# Mutating a nanobody against a PaaI family thioesterase

The surface covered by this nanobody, on a PaaI family thioesterase from Ignisphaera, consisted mostly of loops, with a short stretch of helix and a little strand. It mixed aromatic rings and proline with charged side chains, most of them acidic. Every structure and every verdict on binding came from a prediction of the interface, not from measurement.

Target sequence: MSFTLSTLPPSLTEVFKIRGVKINESRSCTTLTIEFSPEMLDDYGYIHGSIISTLNIIGAESAARFNIRDGEVLIVVNANLNFIKQPEVFDDLEVESCIVTRTDRLILVSTVIRCGESDIGRGSVLFVIEKIE

Starting nanobody: QVQLVESGGGLVQAGGSLRLSCTASGYTDNILLIAWYRQAPGKERELVAAILKTGRTMYADSVKGRFTISRDNTKNTVSLQMDSLKPEDTAVYYCNALQRNPRSGLLTHFWGQGTQVTVSS

Modelled complex:
Amino acid sequence: MSFTLSTLPPSLTEVFKIRGVKINESRSCTTLTIEFSPEMLDDYGYIHGSIISTLNIIGAESAARFNIRDGEVLIVVNANLNFIKQPEVFDDLEVESCIVTRTDRLILVSTVIRCGESDIGRGSVLFVIEKIE
Amino acid sequence: QVQLVESGGGLVQAGGSLRLSCTASGYTDNILLIAWYRQAPGKERELVAAILKTGRTMYADSVKGRFTISRDNTKNTVSLQMDSLKPEDTAVYYCNALQRNPRSGLLTHFWGQGTQVTVSS
Repeated sequence: MSFTLSTLPPSLTEVFKIRGVKINESRSCTTLTIEFSPEMLDDYGYIHGSIISTLNIIGAESAARFNIRDGEVLIVVNANLNFIKQPEVFDDLEVESCIVTRTDRLILVSTVIRCGESDIGRGSVLFVIEKIE
Repeated sequence: QVQLVESGGGLVQAGGSLRLSCTASGYTDNILLIAWYRQAPGKERELVAAILKTGRTMYADSVKGRFTISRDNTKNTVSLQMDSLKPEDTAVYYCNALQRNPRSGLLTHFWGQGTQVTVSS
């Protein structure tokens, strides 16, 4: 089962214009590309931390979804994010997310968030796998 | 300091076209983007289109396919070609530039005075 744009909540798809999804199955990574918008900027012209935080979680979910079965859901139980820097120039945003480790009940995903060539955030997300019965 | 001057607004019938221009003067180095916003009476200001320093363009969904943002040969003028105009496009259109201060690294928005666009039915 691959991640598709239709799996995101409608409110997020109205805010984020996802231009593409790349999947590297051998490395267990996904890369989401999001179109930049001036509306992502705060009053001082910096990319809102909330944008970067949301990319951390939705990026990580995109990678983790390759590792669950029908009837299973992912629940975020921990998310960490380092805000690295603001970009030198604006361009589309990317989040590359790779599975670090997984067990029967947990998936840990690492993320790198970029704007153009600049790393603007690095994070991790821990998911619990729950069965719906 | 950057000064922005808009021109090209006016009255046009629905289905018509207008071309807005925004000319930047003063210290224009390190402009990271130039954008057009609009504000109709009683509504919040909204993004219409932007062009990044890299040349990438982006548009609000409501104007995509009808409006085109471009830089001209001077590189200090950004234009907004508005085709297939609708009454809901009636607003004051503002030019915005975001510039990085080379000394402090801080970003500052500069705004033009606005130009009225009125689309009659």

Residues are numbered sequentially along each chain, not by an antibody scheme. All three of the nanobody's binding loops, CDR1, CDR2 and CDR3, placed leucines against target F90, while its framework reached target P38, E39 and K17. Each mutant of the nanobody was compared with the parent sequence, meaning the best design up to that point.

## 1. L52P/R56F

In CDR2, L52 rested against target F36 and F90, while R56 formed a salt bridge with target D92 and lay near the like charge of target R19. The mutant ranked far worse. It could not be placed reliably on the target. Proline may have distorted the loop, and phenylalanine could not form a salt bridge, so either mutation could have been responsible.

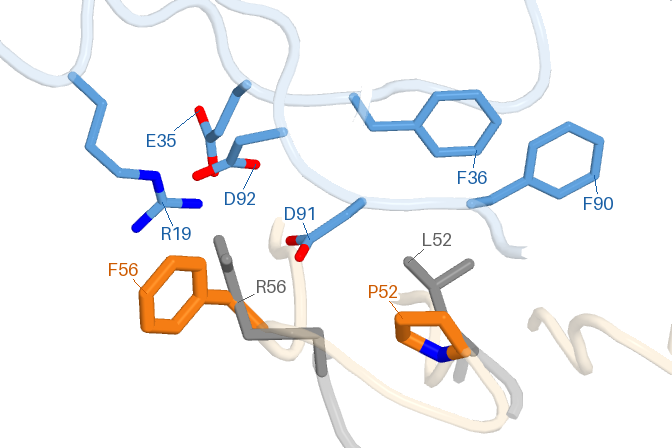
L52P and R56F near target R19, F36, F90 and D92, with old side chains in gray, new ones in orange and target residues in blue. Only one of the repeated predictions is pictured each time, with dashes for its possible hydrogen bonds; the description keeps to bonds found in a majority of the models.

## 2. R56Y/H109Y

Tyrosine replaced both R56, the partner of target D92, and H109 in CDR3, which grazed target D42, D43 and G45. By the model, this mutant was much less likely to bind. No dependable pose emerged. Loss of the positive charge at position 56 was a plausible cause, although the two mutations were not separated.

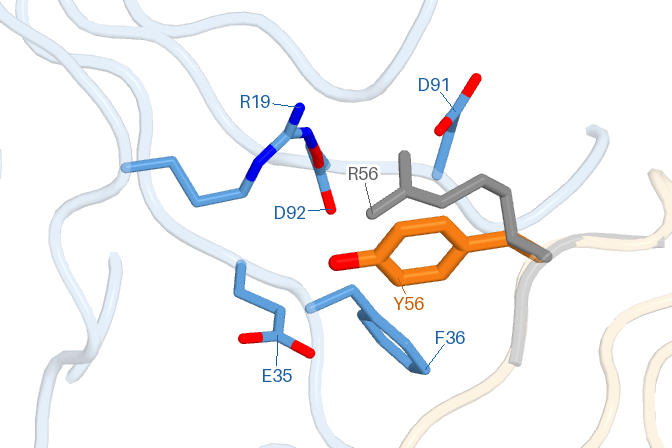
R56Y, superimposed on the parent's pose, near target R19, D91 and D92.

## 3. T57Y/H109K

T57 in CDR2 had no stable contact with the target, and H109 only skimmed target D42, D43 and G45. The pair was predicted to be strongly deleterious. The binding position became uncertain, and the parent's sparse contacts at these sites did not explain why.

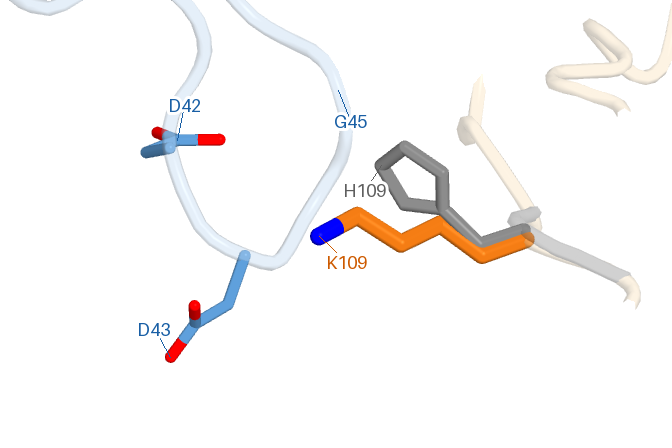
H109K, superimposed on the parent's pose, beside target D42, D43 and G45.

## 4. M58I/Y59Q

In CDR2, M58 lay against target F36 and P38, and Y59 brushed target K17. The mutations were predicted to strengthen binding, and the mutant became the parent sequence. I58 retained only the contact with target F36, while Q59 remained at the fringe of target K17. These contacts did not account for the gain; the stiffer, β-branched isoleucine may have steadied the local backbone.

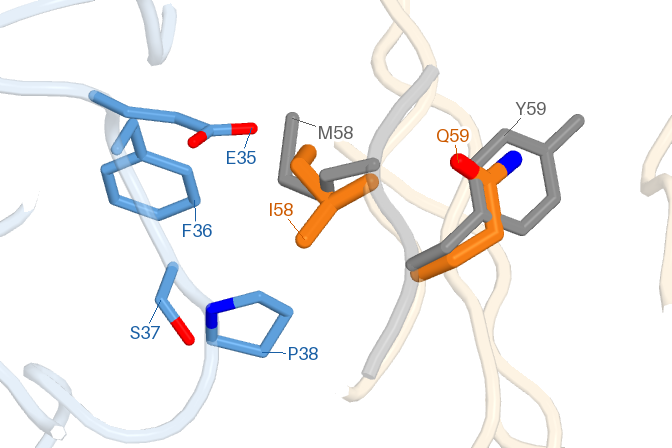
M58I and Y59Q with target E35, F36, S37 and P38.

## 5. T54Y/L107A

T54 in CDR2 made marginal contact with target F90, while L107 in CDR3 sat against target G45 and Y46. Binding was predicted to weaken greatly. Y54 reached target V89, A107 made a backbone-to-backbone hydrogen bond with target Y44, and the nanobody's L33 met target P38. These additions may not have repaid the loss of leucine's bulk, or tyrosine may have been too large at position 54.

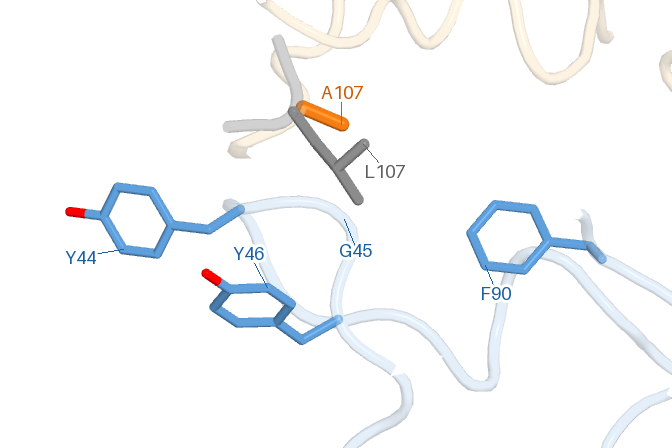
L107A beside target Y44, G45, Y46 and F90.

## 6. L106A/L107Y

Of these CDR3 neighbors, L106 scarcely reached target Y46, whereas L107 covered target G45 and Y46. The change was predicted to be neutral, and the parent sequence was kept. Y107 preserved leucine's contacts, extended to target Q86 and F90, and hydrogen-bonded to the backbone of target P87. The nanobody's I58 and H109 also settled against target P38 and G45, respectively. A richer set of contacts thus did not ensure a better rank.

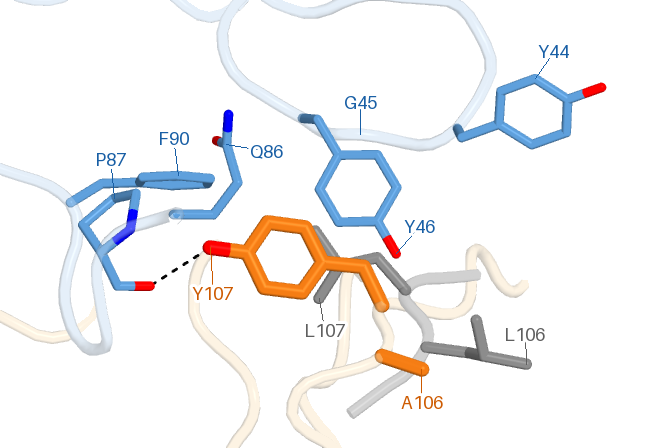
L106A and L107Y with target G45, Y46, Q86, P87 and F90.

## 7. G105A/L107F

G105 in CDR3 lay at the edge of target Y46, near the contact of L107 with target G45 and Y46. This mutant ranked worse. A105 formed a backbone hydrogen bond to target Y46, and F107 spread over target Y44, G45, Y46 and F90. The contacts left the decline unexplained, but the loop may have needed glycine's flexibility, or the ring at position 107 a polar group.

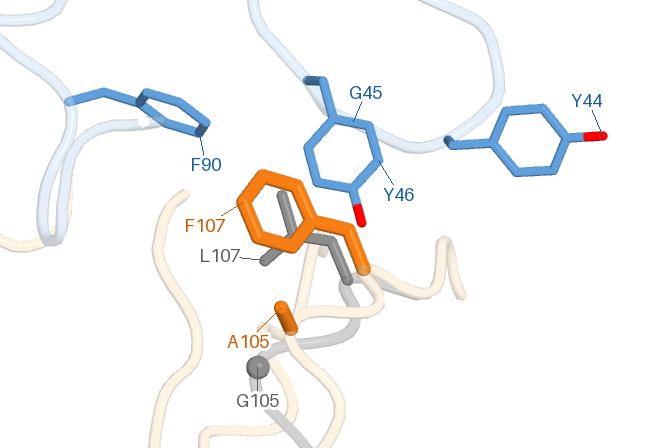
G105A and L107F with target Y44, G45, Y46 and F90.

## 8. L33F/L52M

L33 in CDR1 and L52 in CDR2 both leaned on target F36 and F90. The mutant ranked about level with the parent sequence and was not adopted. F33 contacted target P38, L41 and F90, and M52 contacted target F36 and P38. Nearby, I58 shifted from target F36 to target E35, and Q59 gained a backbone hydrogen bond to target K17. One hydrophobic arrangement had apparently been traded for a comparable one.

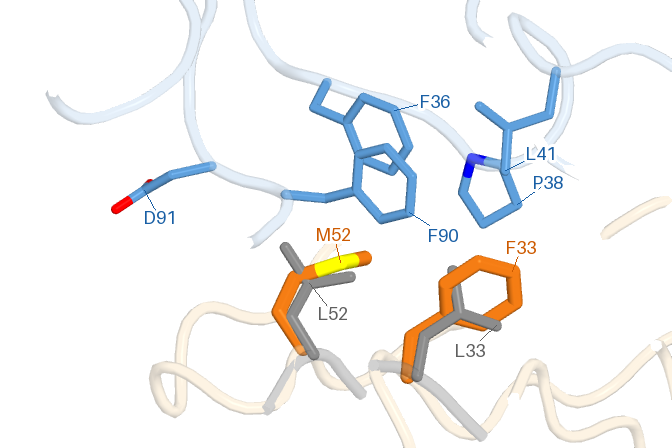
L33F and L52M among target F36, P38, L41 and F90.

## 9. L32M/L106R

L32 in CDR1 sat on target F90, and L106 grazed target Y46. The mutations were predicted to be neutral, leaving the parent sequence unchanged. M32 touched target V89 as well as F90, and R106 lay against target Y44. Both positions seemed to tolerate a long, flexible side chain.

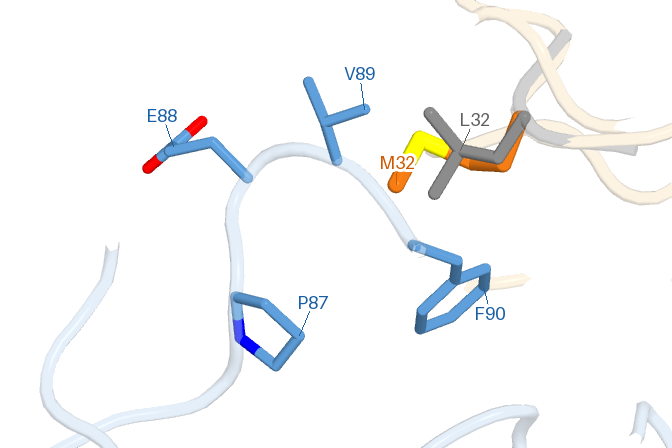
L32M beside target P87, E88, V89 and F90.

## 10. L32Y/L98N

L32 and the CDR3 residue L98 both contacted target F90, and L98 also met target G45. The model judged the mutant far less likely to bind. It yielded no reliable complex. Polar asparagine was probably a poor substitute for leucine beside an aromatic ring, although crowding by Y32 could also have contributed.

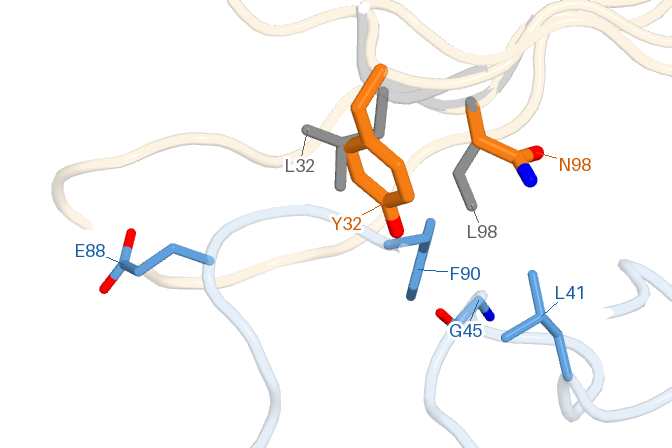
L32Y and L98N, superimposed on the parent's pose, near target L41, G45, E88 and F90.

## 11. L32A/L33N

These adjacent CDR1 leucines shared target F90, with L33 also resting on target F36. Replacing them was predicted to weaken binding severely. The nanobody's placement could no longer be trusted. Shortening one side chain and making the other polar likely stripped hydrophobic cover from the target's rings.

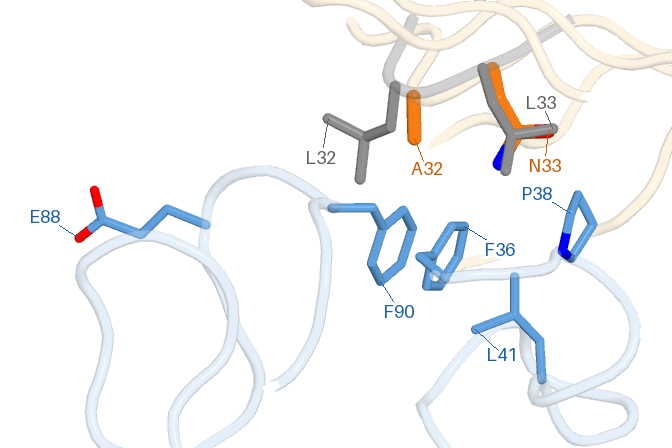
L32A and L33N with target F36, P38, L41 and F90.

## 12. L32M/L107H

In the parent sequence, L32 contacted target F90, and L107 contacted target G45 and Y46. The mutant was more likely to bind, by the model, and both mutations were carried forward. M32 stretched along target E88, V89 and F90. H107 kept leucine's contacts, adding a hydrogen bond to the backbone of target G45 and a backbone hydrogen bond to target Y46. Because L32M had been part of a neutral pair in mutant 9, histidine's blend of ring and polar atoms was a plausible contributor, though it was not tested alone.

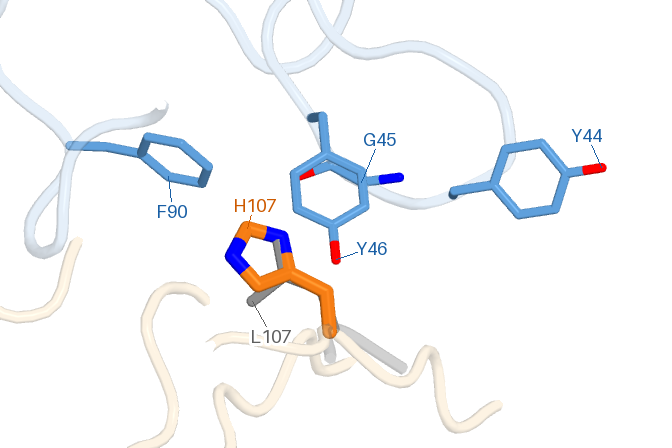
L107H beside target Y44, G45, Y46 and F90.

## 13. G105R/H109D

In the new parent's CDR3, G105 brushed target Y46 and H109 rested on target G45. The mutations were predicted to be deleterious. R105 made a backbone hydrogen bond to target Y46, while H107 exchanged its own bond to that residue for one with target Y44. D109 had no lasting contact, and the nanobody's M32 and R100 no longer pressed against target E88. Target D42 and D43 may have repelled the aspartate, and losing glycine may again have strained the loop.

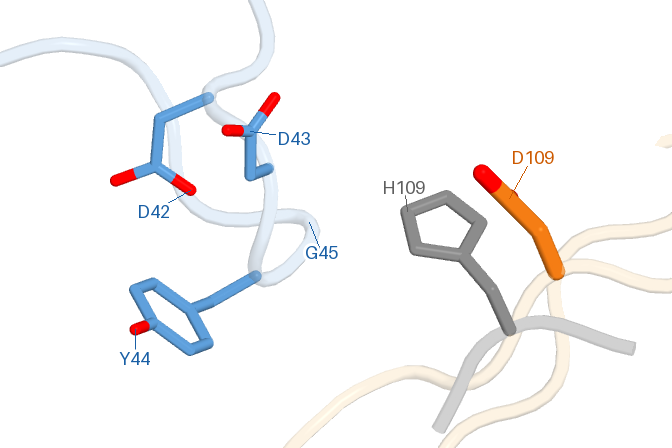
H109D near target D42, D43, Y44 and G45.

## 14. A50L/R56K

In CDR2, the small A50 fitted against target P38, and R56 paired with target D92. The mutant ranked far below the parent sequence. Neither new side chain held a contact, and framework residue L47 lost target E39. Leucine may have wedged the surfaces apart, or lysine, despite its charge, may have lacked arginine's reach and hydrogen-bonding geometry.

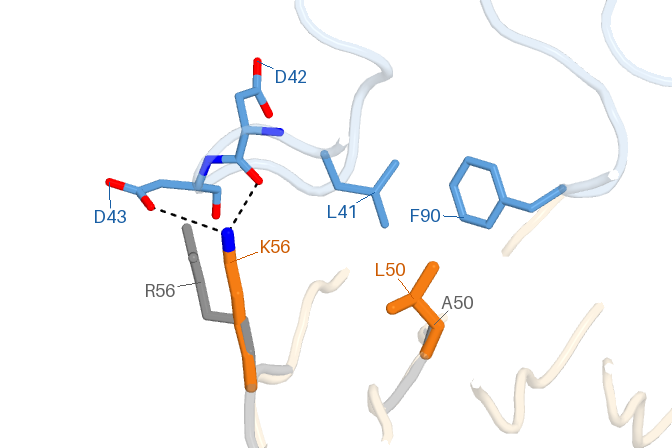
A50L and R56K, with the parent superimposed on the mutant's pose, shown with target L41, D42, D43 and F90.

## 15. M32K/L106E

M32 ran along target E88, V89 and F90, whereas L106 only skimmed target Y46. Introducing the charges was predicted to be highly deleterious. The nanobody adopted a different pose, in which K32 hydrogen-bonded to the backbone of target L41 and E106 had no stable partner. Lysine probably suited the hydrophobic site poorly, and glutamate may have been unwelcome near an acidic surface.

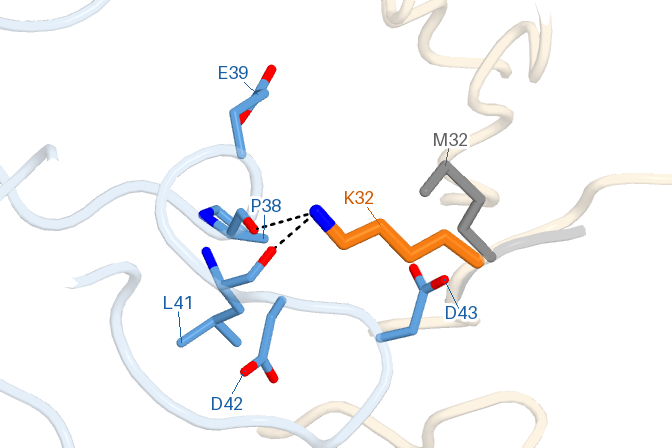
M32K, with the parent superimposed on the mutant's pose, near target P38, E39, L41, D42 and D43.

## 16. T54V/L106R

Both residues were peripheral, T54 grazing target V89 and F90, and L106 grazing target Y46. The pair was predicted to be beneficial and entered the parent sequence. V54 lay against target D91, and R56 now nestled against its salt-bridge partner, target D92. R106 made only faint contact with target Y46. The new contacts suggested a closer fit of CDR2, without excluding help from the added positive charge.

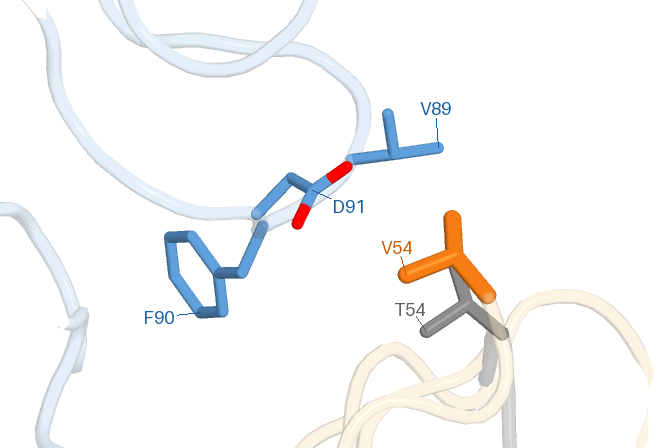
T54V beside target V89, F90 and D91.

## 17. L33F/H109Y

L33 contacted target F36 and F90, while H109 by now only brushed target D43, Y44 and G45. The mutant ranked better and replaced the parent sequence. F33 spanned target P38, L41 and F90, and Y109 settled on target G45. As in mutant 8, I58 moved from target F36 to target E35, and Q59 gained a backbone hydrogen bond to target K17. The nanobody's R100 also recovered the salt bridge with target E88 seen in the starting design. The larger rings may together have filled the interface more completely.

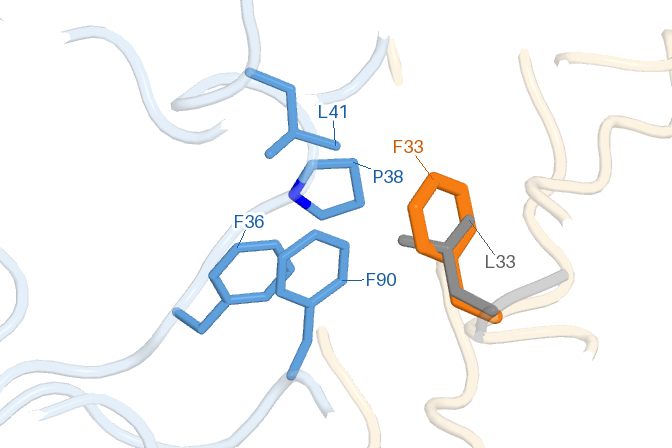
L33F among target F36, P38, L41 and F90.

## What the predictions favored

Mutant 17 was the best design overall. It carried L32M/L33F/T54V/M58I/Y59Q/L106R/L107H/H109Y, ranked far better than the starting nanobody, and had a confidently predicted interface.

Final nanobody: QVQLVESGGGLVQAGGSLRLSCTASGYTDNIMFIAWYRQAPGKERELVAAILKVGRTIQADSVKGRFTISRDNTKNTVSLQMDSLKPEDTAVYYCNALQRNPRSGRHTYFWGQGTQVTVSS

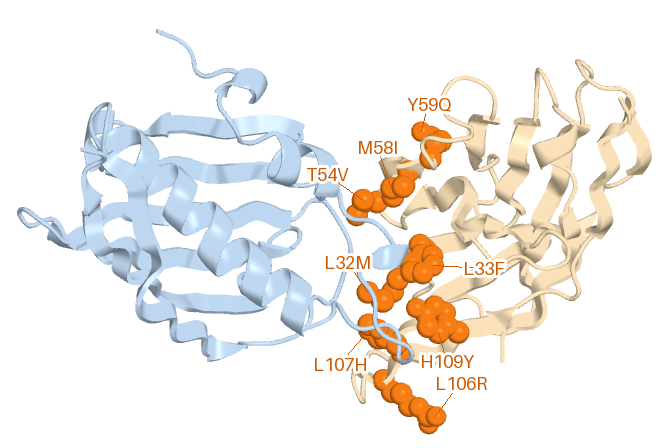
The whole final complex, with the target in pale blue, the nanobody in pale orange and side chains that differ from the start as orange spheres.

Since mutations came in pairs, preferences at single positions remained inferences. The predictions favored a hydrophobic center around target F90, supplied by the nanobody's M32, F33, L52 and L98, with L47 and a small A50 against target P38. Around it they favored complementary charges: R56 for target D91 and D92, R100 for target E88, and the unmutated D61 for target K17. Along target G45 and Y46, they favored a flexible glycine at nanobody position 105 and rings with polar atoms at 107 and 109, namely histidine and tyrosine. Compact, branched side chains suited positions 54 and 58.

The changes to avoid were those found in poorly ranked mutants: alanine, lysine or tyrosine at nanobody position 32, asparagine at 33 or 98, proline at 52, bulky residues at 50, 54 or 57, alanine at 107, a charge of either sign at 109, and replacement of R56 or G105. By the model, this target favored an intact hydrophobic center with well-matched polar partners at its rim, and extra contacts alone were not enough.